Nanobody variants against a Rhizorhabdus DUF3168 domain-containing protein

The target, a DUF3168 domain-containing protein from Rhizorhabdus: MEEWLRAKMLASAGITAIAGNHVDWGLRPAGDQMPGIGLTVISNPLARRMTGKPTWRDARVQADCWATTPGEAIRLGRAIEDQFEGLRETVDGKKYRVFVIDADGKTEPDAARIAHRAQVDLRISYQV

The starting nanobody, numbered sequentially along the chain rather than by an antibody scheme: QVQLVESGGGVVQAGGSLRLSCAASGSISRVKDMAWYRQAPGNVRRLVAAIHEDGSLTNYEDSVRGRFTISRDNAENTVSLQMNSLKPEDTAIYYCNVLYRSRSGGDLEASWGQGTQVTVSS

All structures and effects on binding here are computed, reflecting a model's judgment of the interface rather than any measurement.

1. The starting nanobody is the first template, the design on which mutations are made and against which they are judged. Its A50, in CDR2, only grazes target A11. What does A50Y do? Predicted affinity decreases sharply, and the template stays. The model cannot place the variant on the target with confidence, so there are no new contacts to read. A plausible inference is that the space beside this target helix fits a methyl group but not a tyrosine ring.

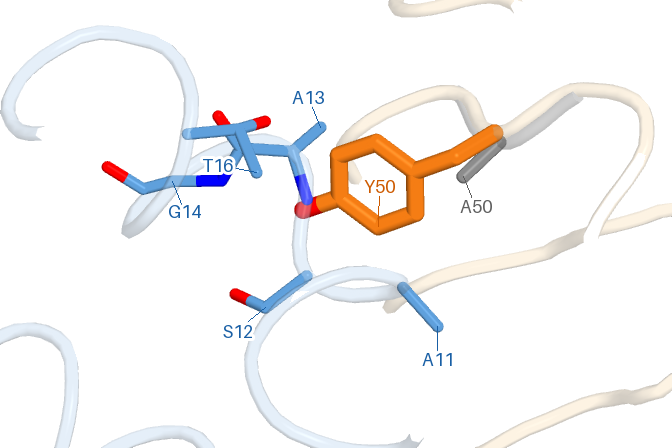
A50Y laid onto the template's pose near target A11, S12, A13, G14 and T16, with the old side chain in gray, the new one in orange and target residues in blue. Each close-up shows one of several predicted models, with close polar atoms joined by dashes; the description keeps to bonds found in a majority of the models.

2. In CDR3, nanobody A110 forms a backbone-to-backbone hydrogen bond with target R88 and rests against target E89. How does A110H fare? It brings a large predicted loss and is dropped. No reliable bound structure emerges. Backbone pairing holds this position close to the target strand, which probably leaves too little room for an imidazole ring.

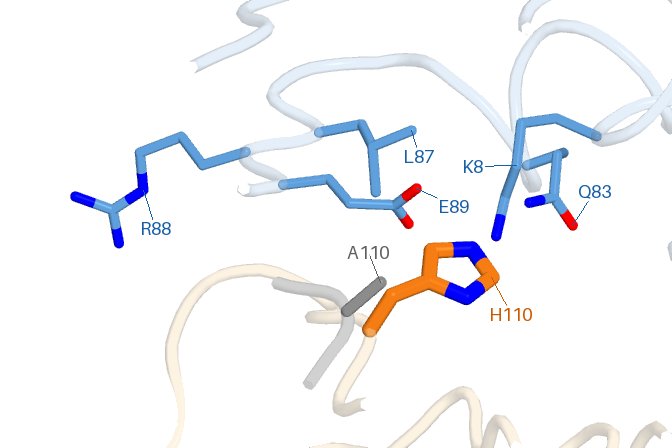
A110H with target K8, Q83, L87, R88 and E89.

3. Nanobody L57, in CDR2, lies against target A17. What follows from L57W? Predicted binding is about the same, so the template keeps its leucine. The tryptophan covers target A13, T16 and A17 and hydrogen bonds to T16, while nanobody L47, A50 and H52 pick up packing on target L10, A11 and A13, respectively. The site evidently accepts a large side chain, but the added contacts bring no net benefit.

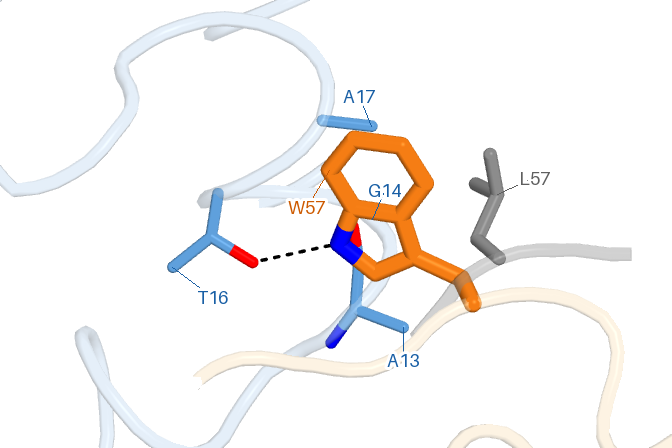
L57W with target A13, G14, T16 and A17.

4. Nanobody G105, in CDR3, has no lasting contact with the target. Does G105S make a difference? Predicted affinity increases, and this variant becomes the template. The serine makes no lasting contact either, but nearby nanobody D107 now packs against target R88, its salt-bridge partner in the starting design. The effect seems indirect: serine is less flexible than glycine and may steady the loop in a shape that suits the target strand.

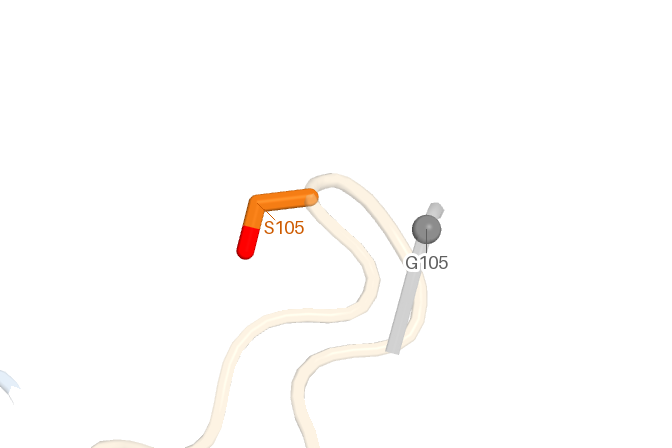
G105S, with the old nanobody laid onto the new pose and no target residue near enough to be drawn.

5. In the G105S template, CDR3 residue L108 packs against target L87 and pairs its backbone with target R88. What happens with L108F? The mutation is predicted to destabilize the complex greatly and is not kept. The backbone hydrogen bond survives, but the packing on L87 is gone. Both side chains are hydrophobic, so shape is the likely issue, with a flat ring unable to settle where branched leucine fits.

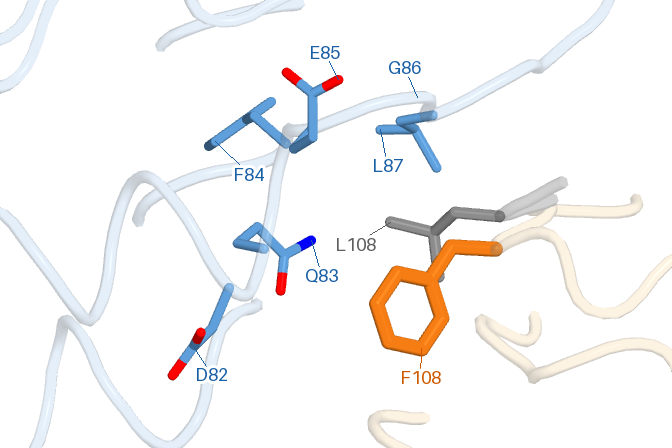
L108F with target D82, Q83, F84, E85, G86 and L87.

6. Nanobody A110 still pairs with the backbone of target R88 and touches target E89. What is the result of A110M? Predicted binding is much weaker, and alanine stays. Methionine packs against target K8, L87 and E89, but the backbone bond to R88 disappears, as do the hydrogen bonds from nanobody N97 to target K8 and E89. Taken with A110H, this suggests that a larger side chain here, even a flexible one, pries apart a closely fitted polar patch.

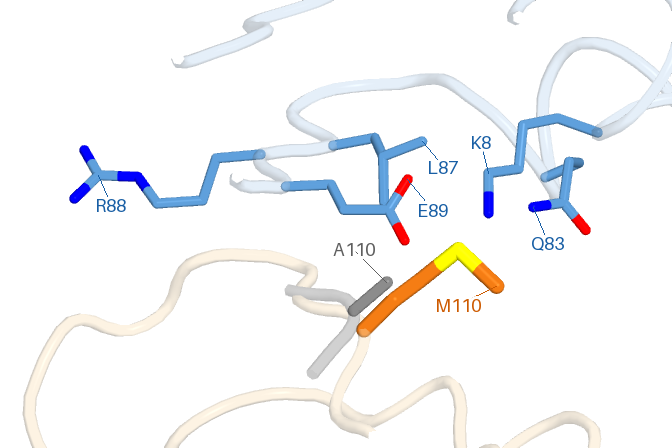
A110M with target K8, Q83, L87, R88 and E89.

7. Nanobody N97, at the base of CDR3, hydrogen bonds to target K8 and E89. How does N97W compare? It gives a predicted loss and is set aside. Tryptophan keeps a hydrogen bond to E89 but not to K8, and nanobody D33 loses its bond to the backbone of target A13. The indole can donate a hydrogen bond but lacks asparagine's accepting oxygen, and its bulk may shift neighboring contacts.

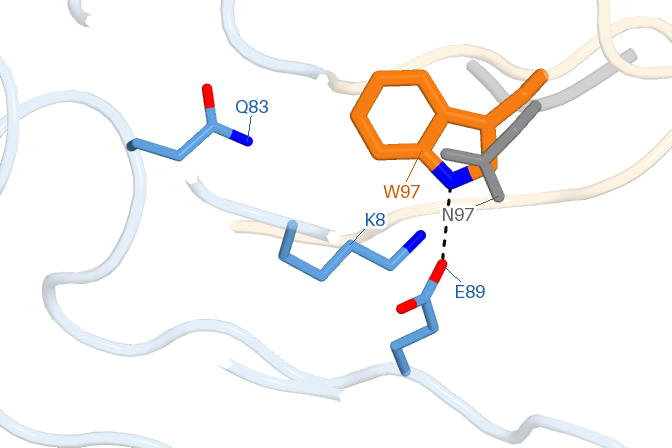
N97W with target K8, Q83 and E89.

8. Nanobody I51, in CDR2, just brushes target A13. What does I51L do? Predicted affinity decreases, so the template is unchanged. Leucine has no persistent target contact, and nanobody D107 stops packing on target R88. The local contacts do not explain the result well. Moving the side chain's branch point may alter the nanobody's own packing and thus how it presents its loops.

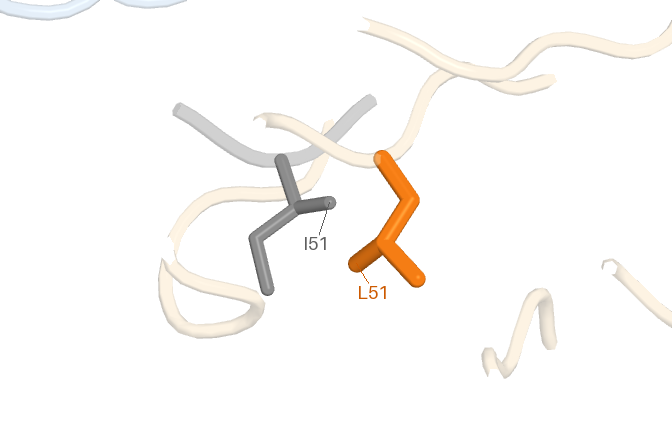
I51L, with no target residue near enough to be drawn.

9. Nanobody L108 lies against target L87 and shares a backbone hydrogen bond with target R88. What comes of L108N? Predicted binding is weaker, and leucine is retained. Asparagine keeps the backbone pairing and bonds to the backbones of target D82 and E85. Elsewhere, nanobody K32 bonds to the D82 backbone, and nanobody L99 and E109 pack on target Q83 and R88, respectively. However, the packing on L87 is lost, along with that of nanobody D107 on R88. Both replacements at 108 give up L87, which suggests that this nonpolar contact is worth more than the new ones.

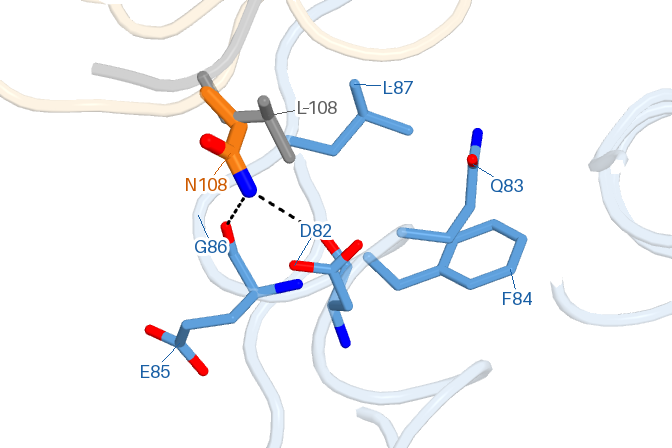
L108N with target D82, Q83, F84, E85, G86 and L87.

10. Nanobody E109, in CDR3, makes only glancing contact with target L87 and R88. How does E109M fare? Predicted affinity is essentially unchanged, and the mutation is not carried forward. Methionine packs against R88. Side chains alternate direction along a strand, so this one probably points away from the snug sites used by 108 and 110, which would explain the tolerance.

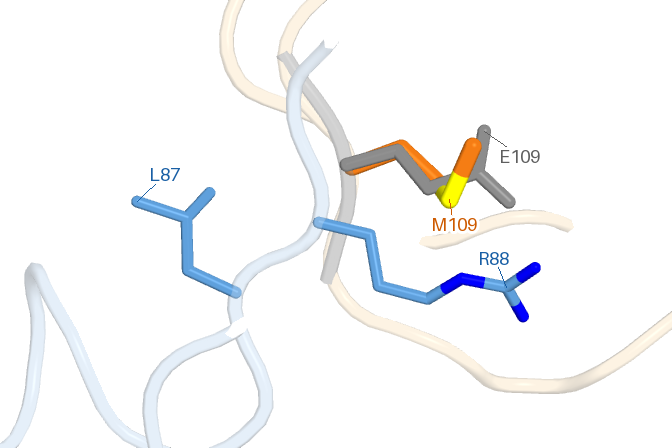
E109M with target L87 and R88.

11. In CDR1, nanobody D33 hydrogen bonds to the backbone of target A13. What is the effect of D33H? It is predicted to destabilize the complex and is dropped. Histidine packs on target A11 but loses the A13 bond. Nanobody R46 gains a salt bridge with target E3, nanobody L47 packs on target L10, and nanobody N59 bonds to target N21. These scattered changes suggest that the ring nudges the nanobody into a shifted fit that does not make up for the missing bond.

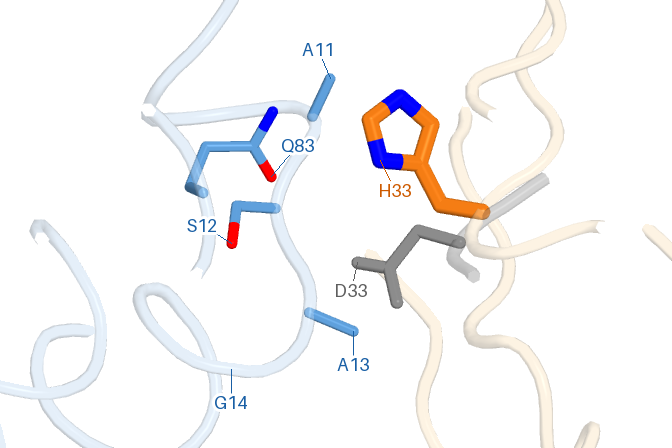
D33H with target A11, S12, A13, G14 and Q83.

12. Nanobody D33 remains bonded to the backbone of target A13 in the template. What about D33S? The result is a predicted loss, and the template stands. Serine holds no steady contact with the target. Its hydroxyl can form hydrogen bonds, but the side chain is probably too short to reach the backbone that aspartate reaches.

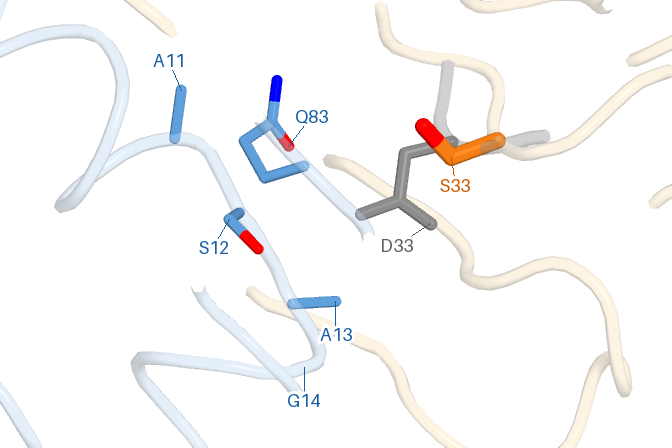
D33S with target A11, S12, A13, G14 and Q83.

13. Nanobody N97 links target K8 and E89 through hydrogen bonds. What does N97E do? Predicted affinity decreases steeply, so asparagine stays. The model finds no trustworthy arrangement for the complex, leaving the cause to inference. Glutamate could attract K8, but it is longer, cannot normally donate a hydrogen bond, and would put a negative charge beside E89. With N97W, this points to a site suited to a compact, neutral amide.

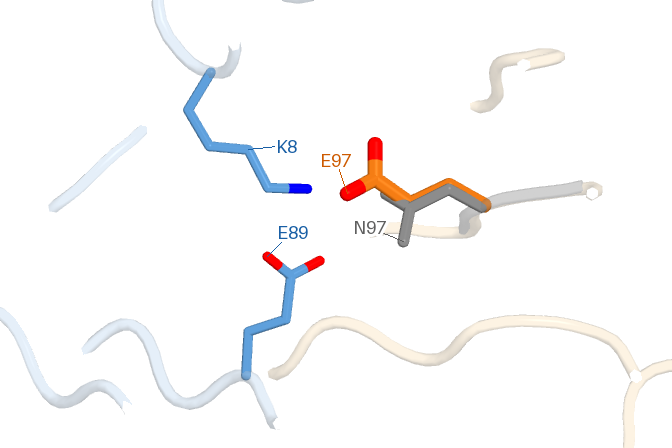
N97E laid onto the template's pose, with target K8 and E89.

14. The target contact of nanobody D33 is its hydrogen bond to the A13 backbone. How does D33N compare? It brings a large predicted gain and becomes the template, carrying G105S with it. Asparagine bonds to the backbones of both target A11 and A13, and nanobody L99 now packs on target Q83. The amide has aspartate's reach but can donate as well as accept, and it avoids placing a charge near backbone carbonyls. That likely explains why it suits a site where histidine and serine both lose the A13 bond.

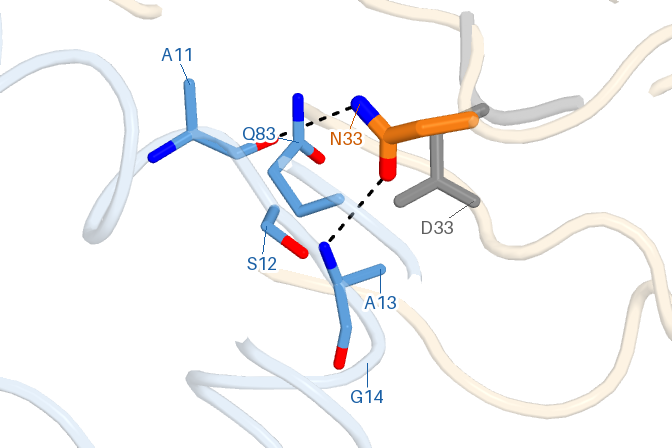
D33N with target A11, S12, A13, G14 and Q83.

15. In the D33N+G105S template, CDR1 residue K32 forms a salt bridge with target D82. What happens with K32R? Predicted binding is far weaker, and lysine is kept. Arginine bonds to the backbone of D82 instead of forming the salt bridge, and nanobody L99 loses its packing on target Q83. The charge is conserved, so the longer, broader side chain probably fits poorly in the space that lysine uses.

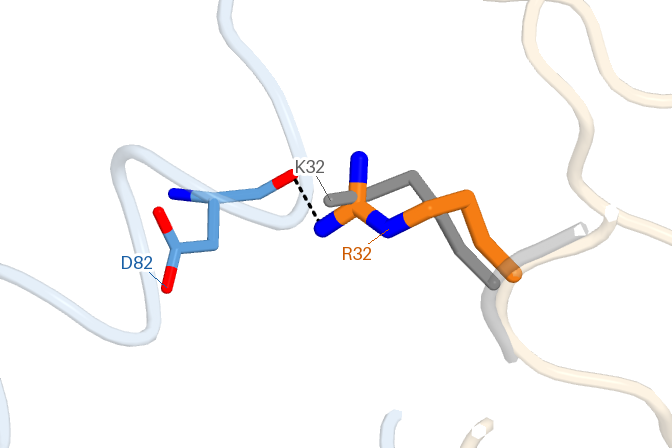
K32R with target D82.

The best design overall is D33N+G105S, with a confidently modeled interface and much stronger predicted binding than the starting nanobody: QVQLVESGGGVVQAGGSLRLSCAASGSISRVKNMAWYRQAPGNVRRLVAAIHEDGSLTNYEDSVRGRFTISRDNAENTVSLQMNSLKPEDTAIYYCNVLYRSRSSGDLEASWGQGTQVTVSS

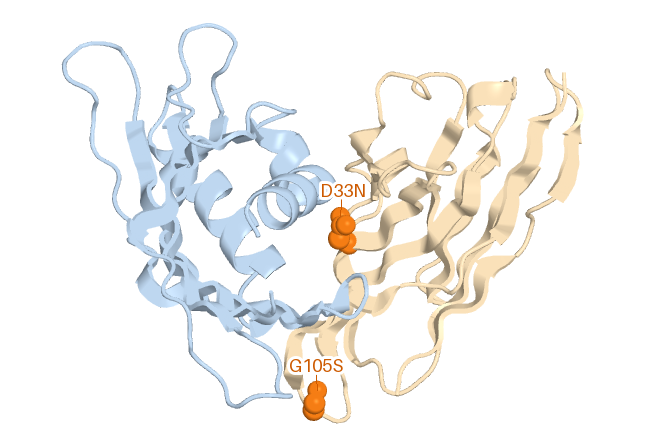
The whole final complex, with the target in pale blue, the nanobody in pale orange and the side chains that differ from the start as orange spheres.

The predictions favor a binder that holds two parts of this target. Along target L10 to A17, they favor a neutral amide at nanobody position 33, bonded to the backbones of A11 and A13, and a small residue at 50. Nanobody L47, L57 and N59 complete this patch, with N59 bonded to the backbone of target L10.

Along target L87 to E89, they favor backbone pairing with R88 through nanobody positions 108 and 110, with leucine at 108 to pack on L87 and alanine at 110 to allow a close approach. Nanobody N97 and W112 hydrogen bond to target E89, and nanobody D107 forms a salt bridge with target R88. Nearby, lysine at nanobody 32 is preferred for pairing with target D82. Serine at 105 and isoleucine at 51 seem to help indirectly.

The changes to avoid, by these predictions, are added bulk at nanobody 50, 97 and 110, a negative charge at 97, and replacements that give up the L87 packing, the A13 bond or the D82 salt bridge. Positions 57 and 109 tolerate the substitutions tried, but extra contacts there bring no predicted gain.